Scientist: The target is a DUF1108 family protein: MYYEIGEIIRKNIHVNGFDFKLFILKGHMGISIQVKDMNNVPIKHAYVVDENDLDMASELFNQAIDEWIEENTDEQDRLINLVMRW

The starting minibinder is: SEELIRLYGELFELDMRKLAVMLRYRRGWKRLKKLAAEAKASQARGEGIPPELLREMKRIARELMRLRAILRRLRAQIIAVNRRIEPALEAQ

The predicted pose of the binder on its target:
């Protein structure tokens, strides 16, 4: 999809029971892409020079969202506490 | 307005700092998961956990705990700045 310079796209996305905000800004030197949680706290920021790299950026954002969901479950606390008890 | 420009500048700095710390946290988490799997495999073979592996896992776990504290603080700061932006926008 083609974006005009200065264009801002704001989109809410839903993944595995969690909501996120997506921001895309087309600049002169490339495209700034940011994902935030619903409190506007950043999860991932990427900058792509070529619009053909948007598919690669999408994969990186999907990975970051999955990692954020994992970080916001008890699994990490359980492992950290187990290690410290060992 | 000058107040809004200052607030958005502060927000940008906090956002970038949080993202940098999150990168360190995620790298540490991935490594801890890998080492924990190695430790569990060693236990399953009846060999216990090698002391060097356990020391490394504990170092990483302590670092993750420290980074979580930093991330919680940065999150609170970002939320506070966002709350200051809302009234400043309405005052325009």
């Amino acid at each position: 999809m083609y974006y005009e310079i200065g264009e801002i796209i704001r989109k809410n996305i839903h993944v595995n029971g969690f909501d996120f905000k997506l921001f895309i800004l087309k600049g002169h030197m490339g495209i700034s892409i940011q994902v935030k949680d619903m409190n506007n706290v950043p999860i991932k920021h990427a900058y792509v020079v070529d619009e053909n790299d948007l598919d690669m950026a999408s994969e990186l954002f999907n990975q970051a969202i999955d990692e954020w969901i994992e970080e916001n479950t008890d699994e990490q606390d359980r492992l950290i506490n187990l290690v410290m008890r060992w | 307005s000058e107040e809004l420009i200052r607030l958005y500048g502060e927000l940008f700095e906090l956002d970038m700092r949080k993202l940098a710390v999150m990168l360190r946290y995620r790298r540490g988490w991935k490594r801890l998961k890998k080492l924990a799997a190695e430790a569990k495999a060693s236990q399953a073979r009846g060999e216990g956990i090698p002391p060097e592996l356990l020391r490394e896992m504990k170092r990483i776990a302590r670092e993750l705990m420290r980074l979580r504290a930093i991330l919680r603080r940065l999150r609170a700061q970002i939320i506070a700045v966002n709350r200051r932006i809302e009234p400043a926008l309405e005052a325009q």

Colleague: Every structure and binding outcome here is computed, not measured.

Scientist: The first trial changes binder leucine 19 to arginine and tryptophan 29 to tyrosine. Leu19 touches target Pro42, Ile43 and Lys44, while Trp29 hydrogen-bonds to target Glu70 and lies against Gln76 and Leu79. What happens?

Colleague: Predicted binding is stronger, and this becomes the parent sequence. The binder shifts: Arg19 forms a salt bridge with target Glu67, Tyr29 keeps the Gln76 and Leu79 contacts, and binder Tyr8 reaches target His45 and Tyr47. The charge pairing may help, but neither edit can be credited alone.

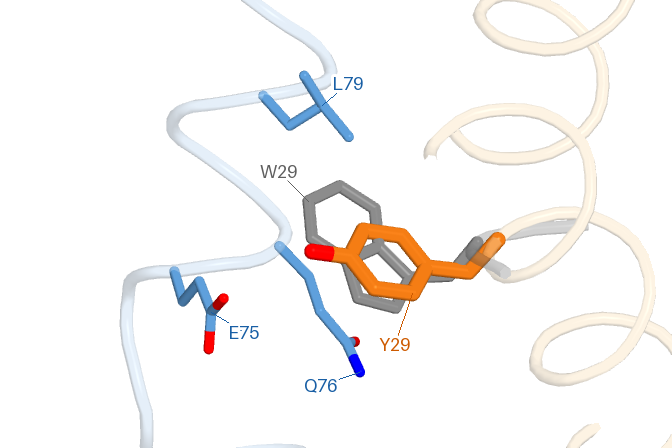
Tryptophan 29 to tyrosine, with the old side chain gray, the new one orange, and target Glu75, Gln76 and Leu79 blue. In every panel, a dashed line is a polar contact in that particular model; a bond that most other predictions lack is treated as absent in the text.

Scientist: Binder Arg26 now pairs with target Glu70. What about arginine 26 to asparagine?

Colleague: Computed binding goes down, so Arg26 stays. Asparagine makes no steady contact, probably because it is too short and lacks the positive charge that attracts the glutamate.

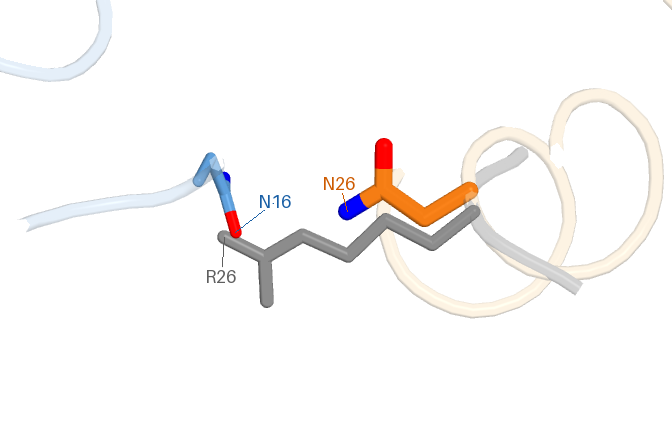
Arginine 26 to asparagine, with target Asn16.

Scientist: And isoleucine 85 to threonine, where the binder rests against target His45?

Colleague: That scores below the parent sequence and is dropped. Thr85 loses the contact, and binder Tyr8 and Leu11 also loosen their hold on His45. A smaller, more polar side chain seems to support this cluster less well.

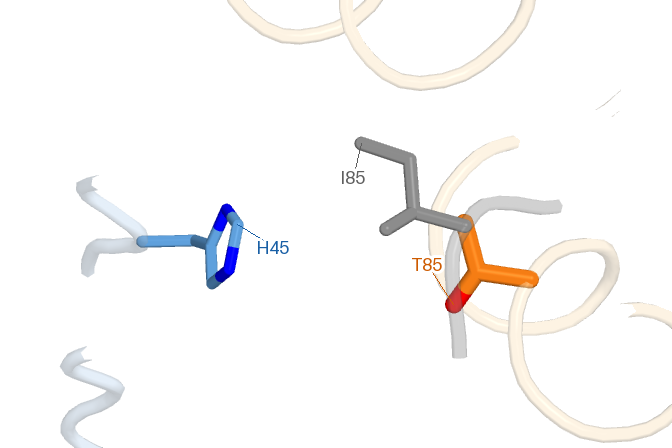
Isoleucine 85 to threonine, with target His45.

Scientist: Binder Tyr25 touches target Gln76 and hydrogen-bonds to it. How does tyrosine 25 to phenylalanine fare?

Colleague: Predicted affinity is higher, and the edit joins the parent sequence. Phe25 still touches Gln76 and adds target Ile80, while binder Arg68 picks up a hydrogen bond to Gln76. Removing the hydroxyl may let the ring settle against the nonpolar face of the target helix.

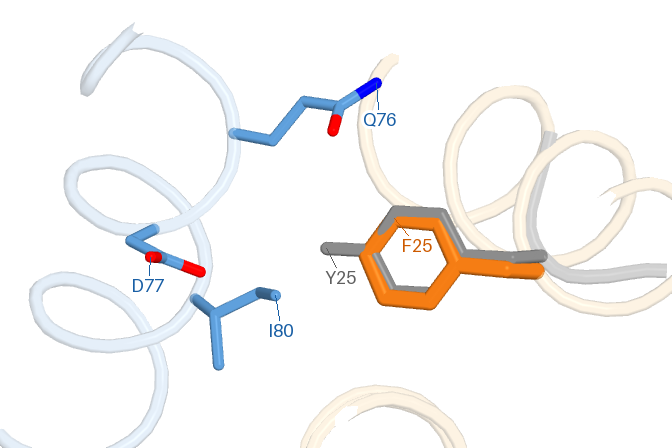
Tyrosine 25 to phenylalanine, with target Gln76, Asp77 and Ile80.

Scientist: One turn along, binder Tyr29 lies against target Gln76 and Leu79. What does tyrosine 29 to glutamate do?

Colleague: The modelled interaction gets much weaker, so Tyr29 remains. Glu29 hydrogen-bonds to Gln76 but leaves Leu79, and binder Phe25 and Leu32 lose target Ile80. A charged group is probably a poor substitute for a ring covering this hydrophobic patch.

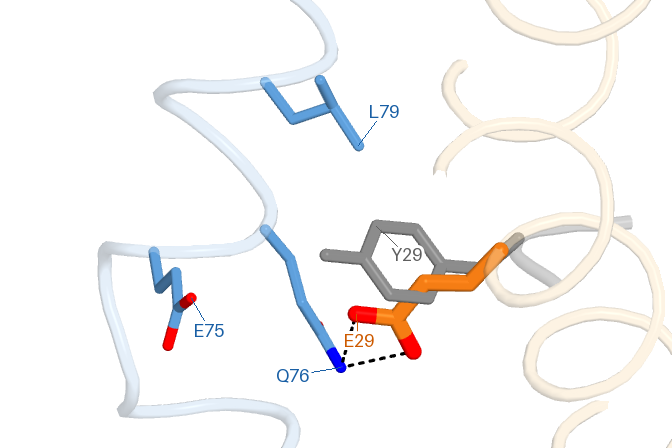
Tyrosine 29 to glutamate, with target Glu75, Gln76 and Leu79.

Scientist: Back at the binder's contact with target His45, how about isoleucine 85 to phenylalanine?

Colleague: Predicted binding is weaker, and Ile85 is kept. The ring finds no stable partner, and binder Tyr8 loses His45 too. With threonine also falling short, the site seems to depend on isoleucine's shape as well as its hydrophobicity.

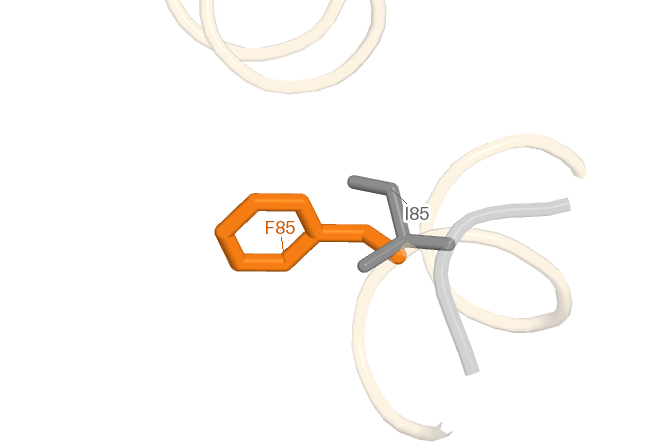
Isoleucine 85 to phenylalanine, with no target residue close enough to draw.

Scientist: Binder Arg19 pairs with target Glu67 and hydrogen-bonds to Gln63. What follows from arginine 19 to valine?

Colleague: Computed binding drops, and the edit is set aside. Valine holds neither partner, the binder shifts, and its Tyr8 leaves target His45 and Tyr47. Arginine's reach and charge probably help set the binder's orientation.

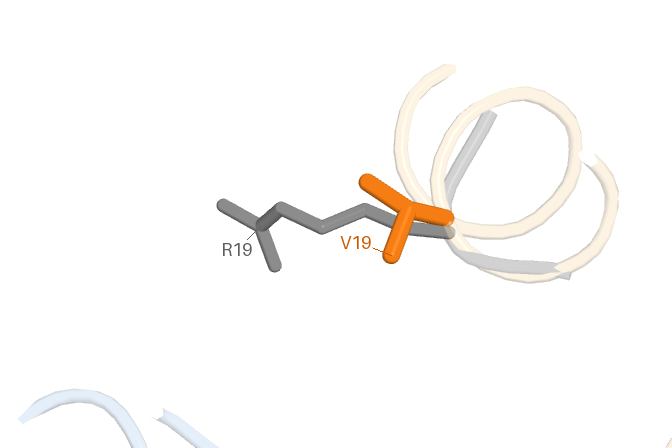
Arginine 19 to valine, with no target residue within drawing range.

Scientist: Tyr8 itself touches both those target residues and hydrogen-bonds to His45. What about tyrosine 8 to tryptophan?

Colleague: It scores below the parent sequence, which stands. Trp8 has no lasting contact, and the shifted binder loses its salt bridges to target Lys44 and Glu71. The larger ring may fit poorly, and it lacks tyrosine's hydroxyl.

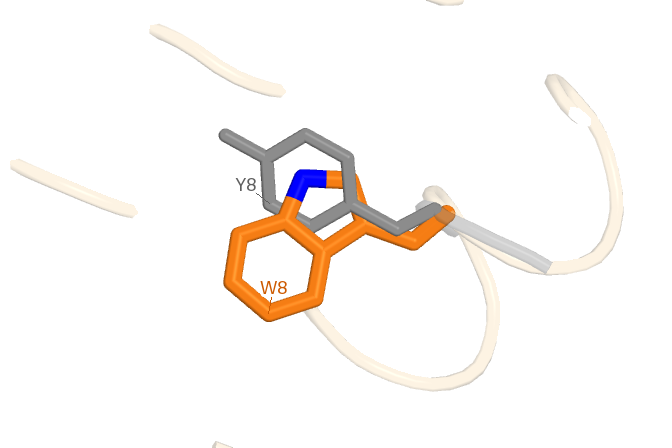
Tyrosine 8 to tryptophan, with no target residue near enough to show.

Scientist: Binder Ala36 touches target Trp86. How does alanine 36 to methionine compare?

Colleague: Predicted affinity is about the same, so alanine stays. Met36 reaches target Leu79 and Val83 as well as Trp86, but binder Leu32, Lys33 and Ala39 give up contacts. The gains and losses may simply cancel.

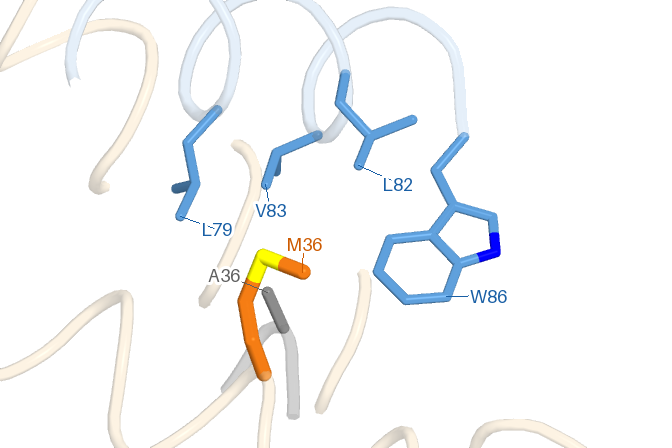
Alanine 36 to methionine, with target Leu79, Leu82, Val83 and Trp86.

Scientist: On the binder's second helix, Arg68 forms a salt bridge with target Asp77 and a hydrogen bond with Gln76. What does arginine 68 to valine give?

Colleague: Predicted binding is far weaker, and Arg68 is retained. The variant cannot be placed reliably on the target, so its contacts are unknown. A short, nonpolar valine can make neither bond, which suggests that the arginine is an anchor.

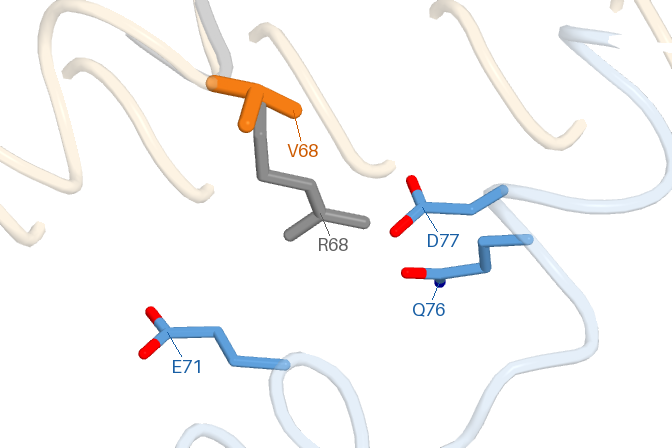
Arginine 68 to valine, overlaid on the parent's pose, with target Glu71, Gln76 and Asp77.

Scientist: Take tyrosine 8 to alanine together with lysine 18 to valine. Binder Tyr8 sits against target His45 and Tyr47, and binder Lys18 pairs with target Glu71. What is the result?

Colleague: Computed binding goes down sharply, and neither edit is kept. Neither new residue holds a contact, and the binder moves. Losing both an aromatic contact and a salt bridge plausibly explains it, though their shares cannot be separated.

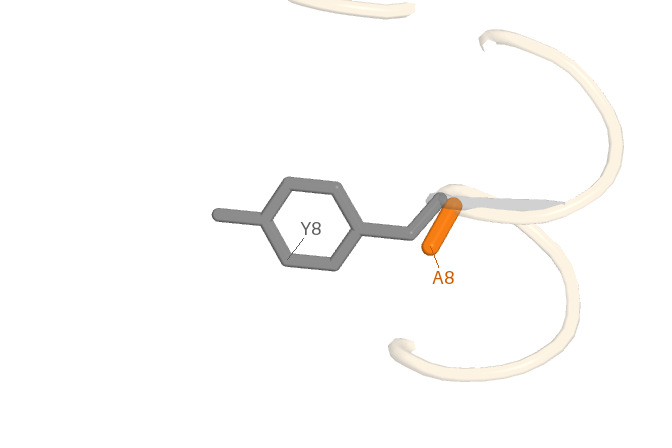
Tyrosine 8 to alanine, with no target residue close enough to draw.

Scientist: Binder Leu54 touches target Trp86, and binder Met65 touches target Ile80 and Met84. What about leucine 54 to methionine with methionine 65 to leucine?

Colleague: The pair scores about level with the parent sequence and is not adopted. Both positions keep their partners, so this surface appears to tolerate exchanges between nonpolar side chains of similar size.

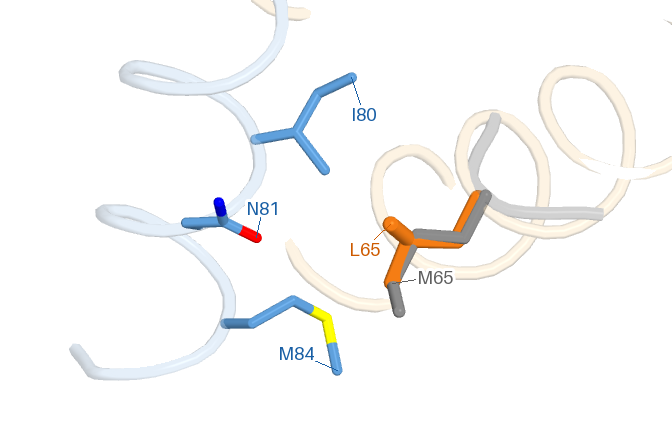
Methionine 65 to leucine, with target Ile80, Asn81 and Met84.

Scientist: Binder Arg62 lies against target Met84, while binder Arg75 only grazes target Asp37, Val41, Pro42, Trp68 and Glu71. How do arginine 62 to proline and arginine 75 to leucine fare together?

Colleague: Predicted affinity is much lower, so both arginines stay. Pro62 still touches Met84, Leu75 has no steady partner, and the binder shifts, taking Tyr8 off the target's strand. Proline lacks the backbone hydrogen that helical bonding uses and may distort the helix, but this trial does not isolate it.

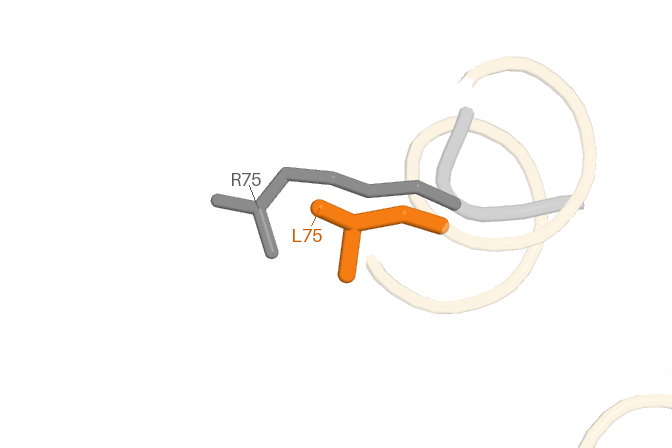
Arginine 75 to leucine, with no target residue within drawing range.

Scientist: And methionine 57 to isoleucine, at another binder position touching target Trp86?

Colleague: The modelled interaction is essentially unchanged, and Met57 remains. Ile57 keeps Trp86 and adds target Val83, but binder Lys58 and Ala61 lose Val83. The packing seems merely redistributed.

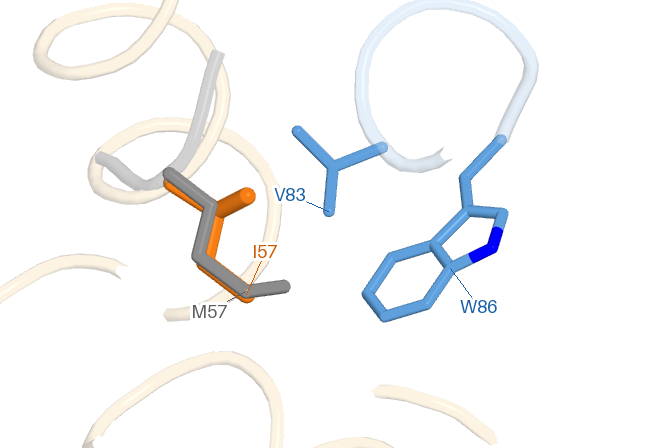
Methionine 57 to isoleucine, with target Val83 and Trp86.

Scientist: Binder Asn82 hydrogen-bonds to target Gln34 and His45 and touches Pro42. What does asparagine 82 to isoleucine do?

Colleague: Computed binding goes up, and the edit enters the parent sequence. Ile82 gives up the hydrogen bonds but nestles against target Pro42, Lys44 and His45, and binder Arg83 also reaches Pro42. The two rings and the lysine's carbon chain probably offer a good surface for a nonpolar residue.

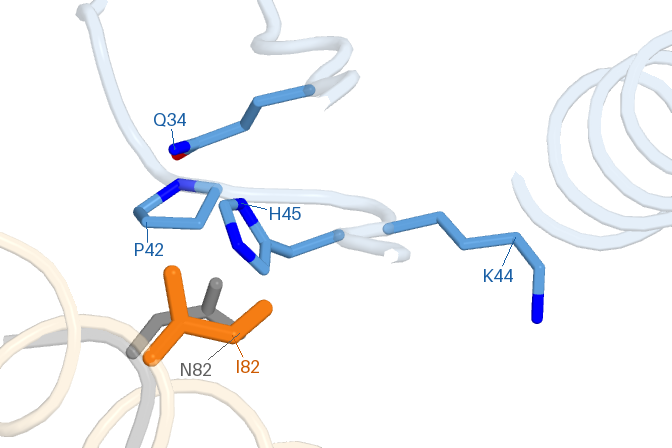
Asparagine 82 to isoleucine, with target Gln34, Pro42, Lys44 and His45.

Scientist: Binder Arg26 still pairs with target Glu70. How does arginine 26 to leucine compare?

Colleague: The modelled interaction gets weaker, so the edit is dropped. Leu26 only brushes target Glu70 and Gln76. As with asparagine, the salt bridge disappears, suggesting that this position benefits from a long, positive side chain.

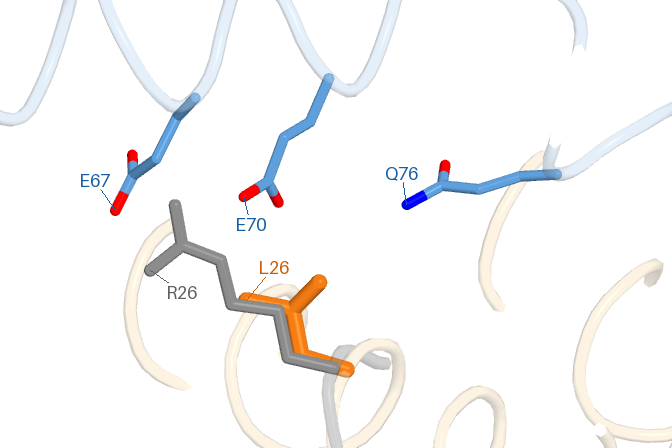
Arginine 26 to leucine, with target Glu67, Glu70 and Gln76.

Scientist: Binder Asp15 forms a salt bridge with target Lys44, and binder Ile82 covers target Pro42, Lys44 and His45. What about aspartate 15 to glutamine with isoleucine 82 to aspartate?

Colleague: Predicted binding is weaker, and neither edit carries forward. Gln15 hydrogen-bonds to Lys44, while Asp82 hydrogen-bonds to target Gln34 and His45 and keeps Pro42, but leaves Lys44. The lost charge pair, the reduced nonpolar packing or both could be responsible.

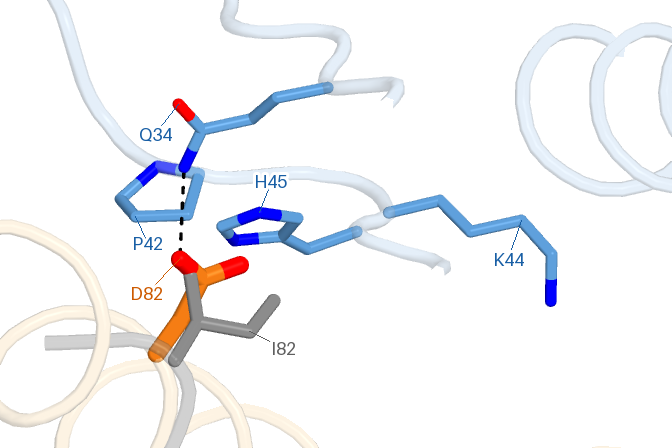
Isoleucine 82 to aspartate, with target Gln34, Pro42, Lys44 and His45.

Scientist: Which design ranks highest overall?

Colleague: The one combining leucine 19 to arginine, tyrosine 25 to phenylalanine, tryptophan 29 to tyrosine and asparagine 82 to isoleucine. It scores far above the start, with a confidently predicted interface: SEELIRLYGELFELDMRKRAVMLRFRRGYKRLKKLAAEAKASQARGEGIPPELLREMKRIARELMRLRAILRRLRAQIIAVIRRIEPALEAQ

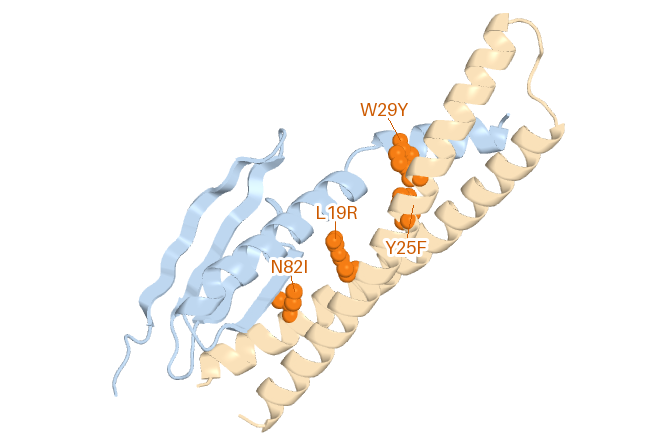
The whole final complex, with the target pale blue, the binder pale orange, and side chains that differ from the start as orange spheres.

Scientist: What does this target want from a binder?

Colleague: The predictions favor nonpolar cover over target Leu79, Ile80, Val83, Met84 and Trp86. Binder Phe25 and Tyr29 supply rings at one end of that patch, while positions 36, 54, 57 and 65 accept the nonpolar alternatives tried without clear gain. Around target Pro42, His45 and Tyr47, they favor tyrosine at binder position 8 and isoleucine at 82 and 85.

They also favor matched charges: binder Arg19, Arg26 and especially Arg68 facing target Glu67, Glu70 and Asp77, respectively. Binder Asp15 and Lys18 pair with target Lys44 and Glu71, though the evidence for them comes only from combined edits. The predictions argue against neutral replacements for those three arginines, larger rings at 8 or 85, threonine at 85, glutamate at 29 and, less certainly, aspartate at 82 or proline within the second helix.